Fitting a minibinder to a pentatricopeptide repeat protein

A surface that mixes greasy side chains with polar groups poses a chemical problem: a binder must shield the first from water while replacing any hydrogen bonds it takes from the second. Here that surface is formed by helices and a loop of a pentatricopeptide repeat-containing protein from Malvoideae, and the binder is an 89-residue protein with three helices. Every structure and binding effect below is computed, not measured.

Target: MQKSRLEVDIISYSILIDGLCKAGNVEAGKELFHELSVSGLKPNVYTYSILINGFCREGLPDETYQLFRSMRDNDCLPNSCCYNATIRGFLRNSYTSKATQLLTEMVRAFLQIYQLPPYFWILSYDLMSQS

Starting binder: MNILSAEEKKTVLIIATEADMVEIMEEVFEEKKEIYKEKGLSEEEIKEKLKEIAKEFDEKFKEIIKEYDKKSDEELRKEYEELIEEWKQ

The predicted pose of the binder on its target:
């Protein structure tokens, strides 16, 4: 029962953050993400990707990068969407050196995973079932 | 952009394609959920319908990987440069 309430709270926060980011109110989305973090809830990859996309749309590459790097500290591995959004944000803001670093990092991370059967169906389905 | 090998450029192209397909699938899911709710399907029935759609995306993605494996180094270079230019807008 407690576990189910925590999972529902994560889904609720993610829905609200997504709505705020899509409405262009990334600052409010950022505040909700902070509330999620201090409440003892654990953001998942989907929660991170929502905010990363929001920051990219608002031209906030430094905040996007900080969020992207914090994912591993929270047991979240960036997926293809996270990498692509962050790299696009850097390229659009002329952060070419950082974009190049992330491209290389993405290749190394996915080259090893690409040698195994892709989990696209499972990953995509799990992502959509949480939204 | 940088001096990635042809194999590394192929990896970037495949990863970019996966991300694009996920975004498209999410849009399809939102549209289909509304249609299925109007038709009176239960939450369980909707979930099964969405699973079948996800499986179709996975099979298409596997085909795309096979197509990239057939591409020449020059084709990969050209597509990679187009992707990077698109991302810069």
């Amino acid at each position: 029962m407690q576990k189910s309430r925590l999972e529902v709270d994560i889904i609720s926060y993610s829905i609200l953050i997504d709505g705020l980011c899509k409405a262009g109110n990334v600052e409010a989305g950022k505040e909700l993400f902070h509330e999620l973090s201090v409440s003892g809830l654990k953001p998942n990859v989907y929660t991170y990707s929502i905010l990363i996309n929001g920051f990219c749309r608002e031209g906030l590459p430094d905040e996007t990068y900080q969020l992207f790097r914090s994912m591993r500290d929270n047991d979240c591995l960036p997926n293809s969407c996270c990498y692509n959004a962050t790299i696009r944000g850097f390229l659009r803001n002329s952060y070419t050196s950082k974009a190049t670093q992330l491209l290389t990092e993405m290749v190394r991370a996915f080259l090893q995973i690409y040698q195994l059967p892709p989990y696209f169906w499972i990953l995509s389905y799990d992502l959509m079932s949480q939204s | 952009m940088n001096i990635l090998s042809a194999e590394e450029k192929k990896t970037v192209l495949i990863i970019a394609t996966e991300a694009d397909m996920v975004e498209i699938m999410e849009e399809v899911f939102e549209e289909k959920k509304e249609i299925y709710k109007e038709k009176g399907l239960s939450e369980e029935e909707i979930k099964e319908k969405l699973k079948e759609i996800a499986k179709e995306f996975d099979e298409k993605f596997k085909e795309i990987i096979k197509e990239y494996d057939k591409k020449s180094d020059e084709e990969l270079r050209k597509e990679y440069e187009e992707l990077i230019e698109e991302w810069k807008q």

The starting binder is the current lead until a mutant improves on it.

Mutant 1. The substitutions are M to Q at position 1, E to R at 8, E to P at 18 and E to D at 26. The predicted annotation: binds far worse. No reliable complex emerges. In the lead, binder M1 and E8 rest on the target's L91, L103 and V107, and binder E18 hydrogen-bonds to target S80. Proline cannot keep that bond and may also kink helix 1.

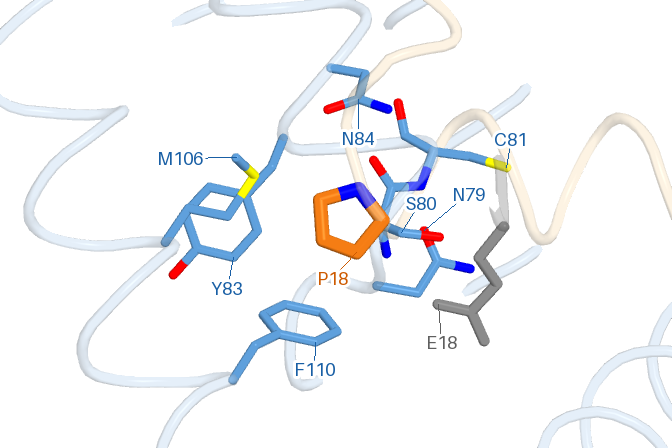
E to P at position 18 near target S80 and C81, overlaid on the lead's pose, with the old side chain gray, the new orange and target residues blue. Here and below, any dashes link polar atoms that lie close in one sampled model; the text goes by what most predictions agree on, which may be fewer bonds.

Mutant 2. A to G at position 19, F to E at 29, K to I at 51 and W to L at 87: probably a large impairment. The binder finds no dependable placement. Its W87, in helix 3, normally spans the target's N84, I87, R88 and L91, and leucine may be too small to cover them.

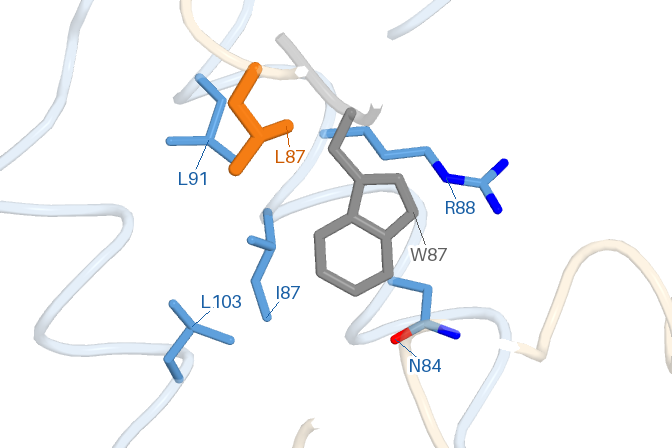
W to L at position 87, overlaid on the lead's pose beside target N84, I87, R88 and L91.

Mutant 3. With N to P at position 2, A to G at 19, F to K at 29 and D to N at 58, the binder likely ranks above the current lead. The pose shifts. Binder P2 gains contact with target T100 and L103, and binder N58 with target I122. The binder's G19 only grazes the surface and its K29 stays clear, but its A16 backbone now hydrogen-bonds to target N84. Losing the methyl at 19 may let helix 1 settle differently. All four substitutions carry forward.

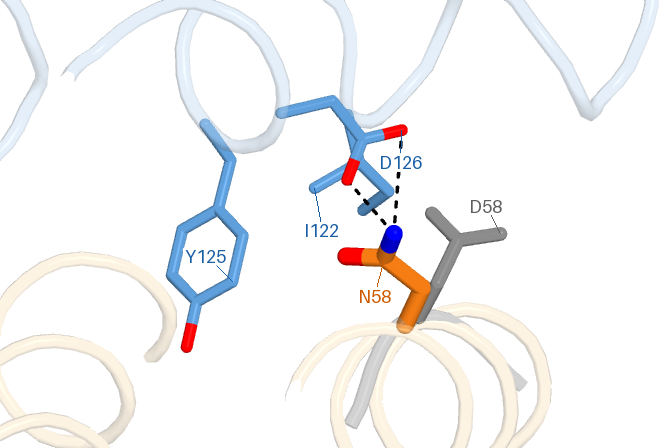
D to N at position 58 near target I122, Y125 and D126, with the old binder overlaid on the new pose.

Mutant 4. Following E to N at position 18, K to M at 62 and I to M at 65, predicted affinity decreases sharply. The pose becomes uncertain. Asparagine may fall short of target S80, while the methionines replace helix 2 residues that lie against the target's Y114, P118 and W121.

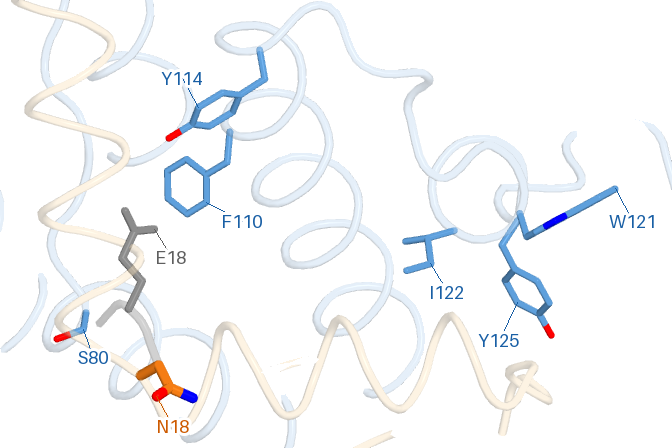
E to N at position 18, with target S80, F110 and Y114.

Mutant 5. Here is what V to G at position 12 and K to Y at 88 do in the model: they lower affinity. The binder docks differently. Its G12 loses valine's contact with target L103 and M106, and its Y88 leaves target L91 to brush L77. Glycine plausibly leaves a hydrophobic patch unfilled.

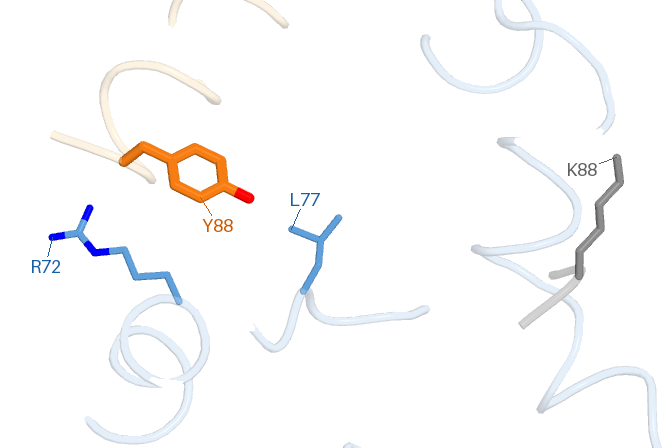
K to Y at position 88 near target R72 and L77, with the old binder overlaid on the new pose.

Mutant 6. I to V at position 15 and A to L at 54 are predicted to make the binder bind better. Binder V15 keeps isoleucine's contacts with target S80, M106, F110 and Y114, plus the backbone hydrogen bond to N84. Binder L54 just reaches target Y125 and D126. These small changes do not clearly explain the gain. Both substitutions join the lead.

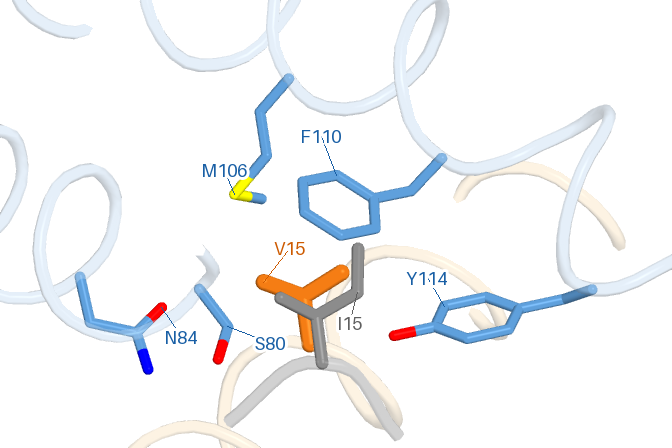
I to V at position 15 among target S80, N84, M106, F110 and Y114.

Mutant 7. V to M at position 22 with W to M at 87: a probable major impairment. No convincing pose remains. Methionine may crowd the space binder V22 fills against target C81 and Y125, and at 87 it lacks tryptophan's broad, flat face.

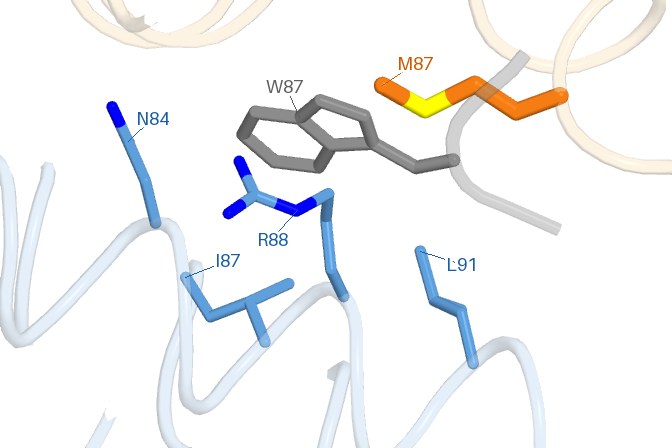
W to M at position 87, overlaid on the lead's pose near target I87, R88 and L91.

Mutant 8. With E to L at position 18, G to V at 19, K to E at 47 and I to V at 84, the binder likely ranks far below the current lead. Its placement is unresolved. Leucine cannot make the hydrogen bond that binder E18 now forms with target Y114, and valine may obstruct the close approach of the binder's G19 backbone to target S80.

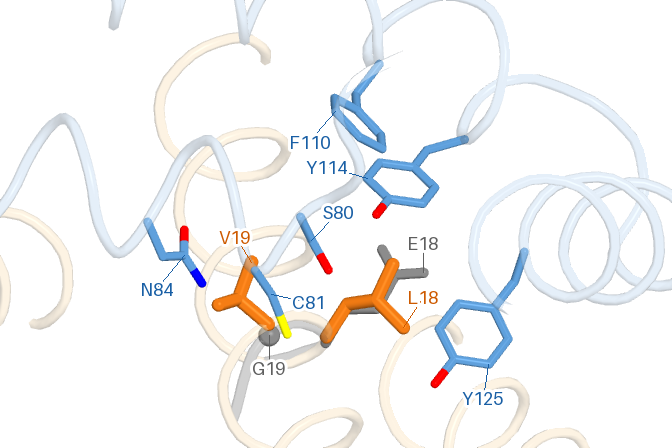
E to L at position 18 and G to V at 19, overlaid on the lead's pose near target S80, C81 and Y114.

Mutant 9. After L to I at position 4, V to L at 12, E to K at 44 and E to P at 59, computed affinity drops steeply. The model settles on no firm complex. Leucine may overfill the spot binder V12 occupies against target L103 and M106. Position 59 has no steady target contact, but proline there could disrupt helix 2.

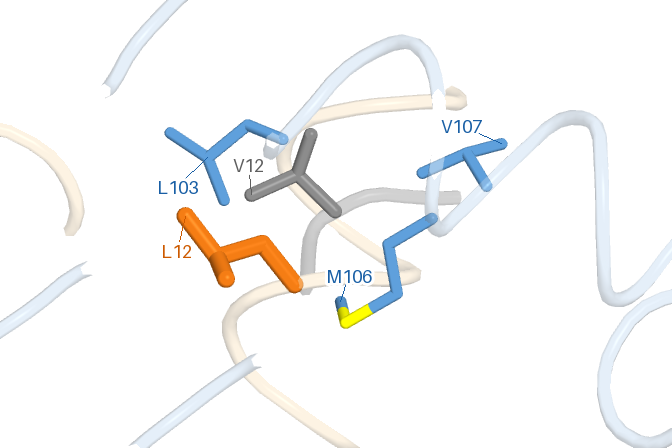
V to L at position 12 beside target L103, M106 and V107.

Mutant 10. M to Y at position 1, E to P at 8 and I to F at 14 together lower predicted affinity. In a different pose, binder positions 1 and 8 lose target L91 and V107, and binder F14 meets target L111 instead of Y114. Proline may distort the start of helix 1.

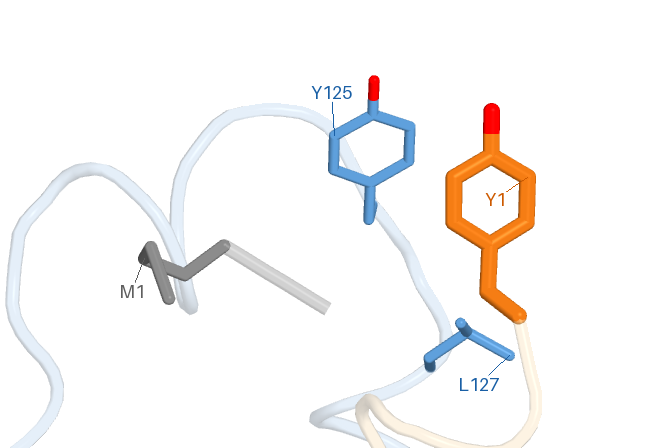
M to Y at position 1 with target Y125 and L127, the old binder overlaid on the new pose.

Mutant 11. E to T at position 8 and E to D at 18 make the binder bind far worse in the model. No trustworthy pose results. Aspartate keeps the charge but is one carbon shorter, suggesting that reach toward target Y114 matters. Threonine could also weaken the contact with target V107.

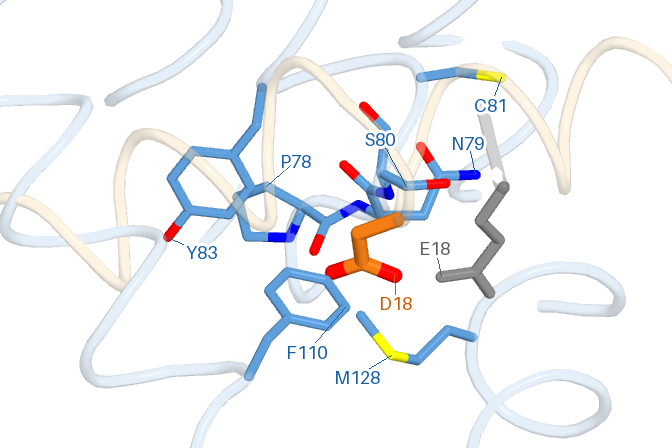
E to D at position 18, overlaid on the lead's pose near target N79, S80 and F110.

Mutant 12. E to K at position 18, E to I at 30 and E to L at 43: probably a severe impairment. Docking is again uncertain. Binder positions 30 and 43 have no lasting target contact in the lead, so suspicion falls on 18, where lysine reverses the charge and cannot accept a hydrogen bond.

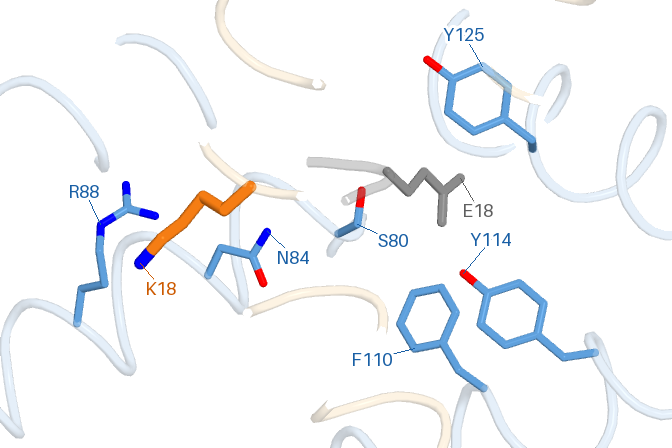
E to K at position 18, overlaid on the lead's pose near target S80, F110 and Y114.

Mutant 13. With A to S at position 16, E to F at 18 and I to L at 65, the binder likely falls well below the current lead. No credible complex forms. Phenylalanine removes the carboxylate at 18, serine adds polarity beside target N84, and leucine reshapes the contact with target Y114 and W121. Any of these could contribute.

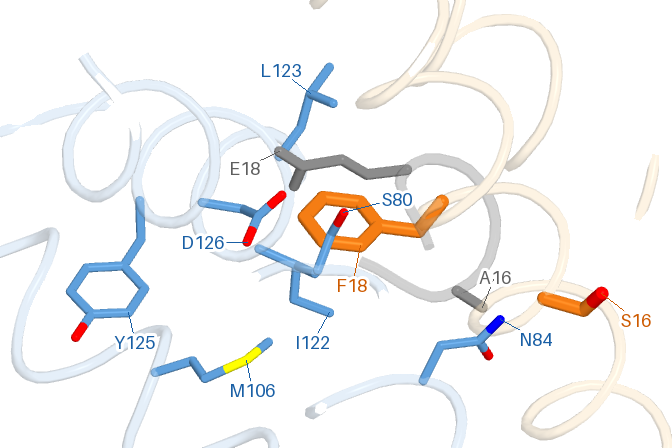
E to F at position 18 and A to S at 16, with target S80, N84 and Y125.

Mutant 14. Following D to R at position 20 and E to S at 26, predicted affinity is about maintained. Binder R20 gives up a faint contact with target N84, binder S26 only skims target Y46, and the binder's A16 backbone loses its bond to target N84. These losses appear tolerable, but the lead stays.

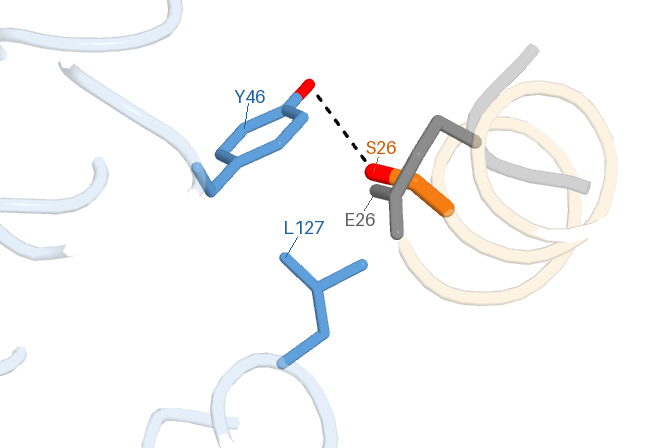
E to S at position 26 near target Y46 and L127.

Mutant 15. Here is what P to N at position 2, V to Q at 22, I to V at 65 and W to L at 87 are expected to do: greatly lower affinity. The pose is no longer well defined. Each substitution shrinks a hydrophobic contact or makes it polar, so the cost may be spread across the interface.

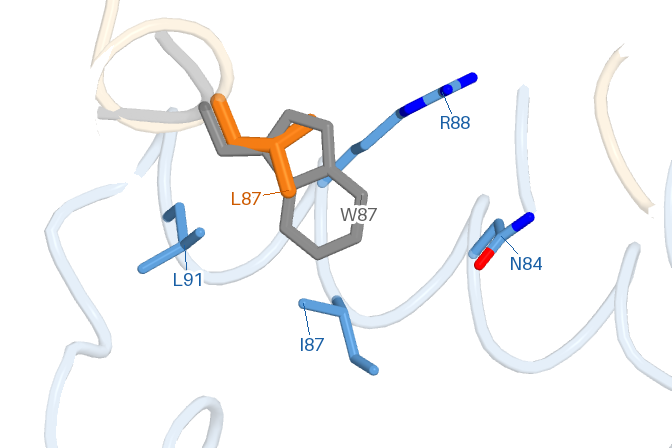
W to L at position 87 facing target N84, I87, R88 and L91.

Mutant 16. For L to F at position 4, E to M at 26 and F to Y at 61, the predicted annotation is: binds better. Binder L4 only grazes target L103, whereas F4 covers L103, T104 and V107. Binder M26 keeps target Y46 and adds Y125. Binder Y61 turns a packing contact with target Y114 into a hydrogen bond and lies against W121, I122 and L123. Binder E18 now hydrogen-bonds to the side chain and backbone of target S124. Broader burial and paired polar groups plausibly share the credit, and all three substitutions carry forward.

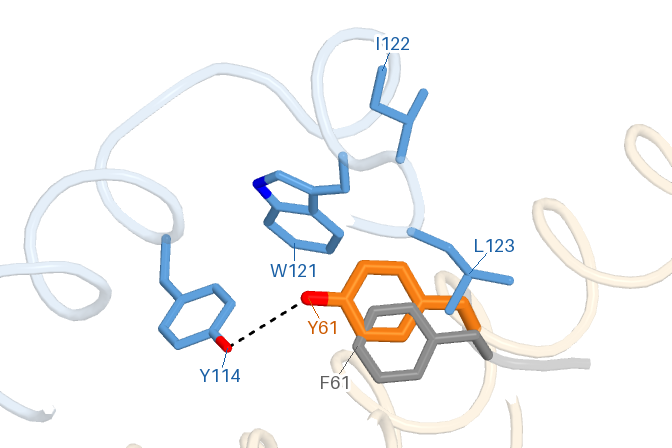
F to Y at position 61 with target Y114, W121, I122 and L123.

Mutant 17. T to V at position 11, K to F at 47 and W to M at 87: probably a heavy impairment. In a shifted pose, binder V11 retains target F110, L111 and Y114, and binder F47 brushes target Q130. Binder M87 keeps target R88 and L91 but loses N84 and I87, consistent with a need for the larger ring. Binder E18 also loses its bond to the target's S124 backbone.

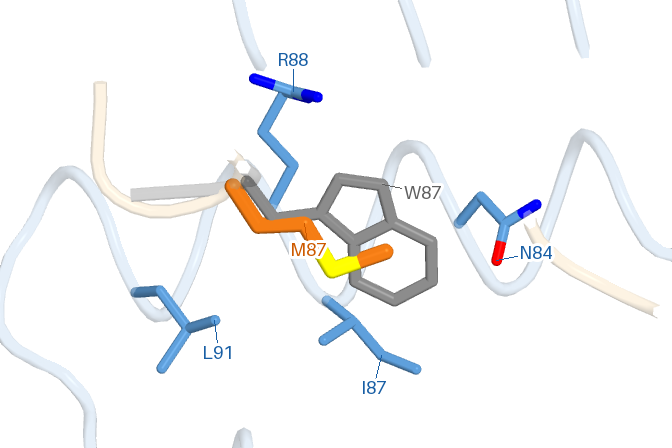
W to M at position 87 beside target N84, I87, R88 and L91.

The best design is mutant 16, which includes the substitutions of mutants 3 and 6. It has a confidently modelled interface and is predicted to bind far better than the start.

Final binder: MPIFSAEEKKTVLIVATEGDMVEIMMEVKEEKKEIYKEKGLSEEEIKEKLKEILKEFNEKYKEIIKEYDKKSDEELRKEYEELIEEWKQ

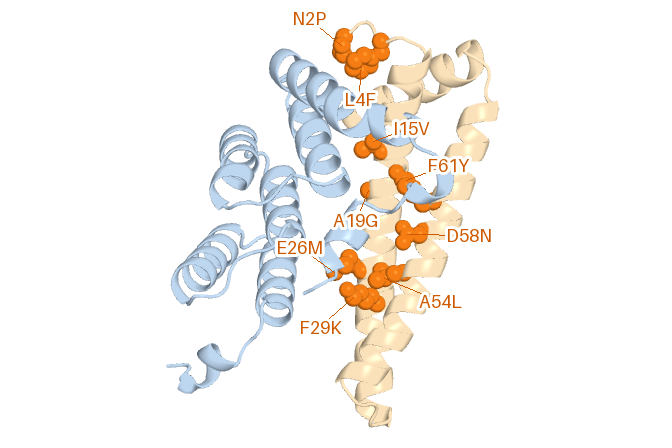
The final complex, with the target pale blue, the binder pale orange and side chains that differ from the start as orange spheres.

The predictions favor hydrophobic cover over the target's helices: binder P2, F4, V12 and V15 along the stretch from target T100 to F110, and binder W87 across target N84, I87, R88 and L91. They favor small residues at binder positions 16 and 19, where the backbone hydrogen-bonds to target N84 and S80. Around the target's Y114 and W121 to Y125, they favor nonpolar binder V22, M25, M26 and I65, with binder E18, K29, N58 and Y61 supplying hydrogen bonds.

They disfavor every tested replacement of binder E18 or W87, as well as proline within helices and either glycine or leucine at binder position 12. Because the substitutions always come in groups, these preferences remain inferences, strongest for glutamate at 18 and tryptophan at 87.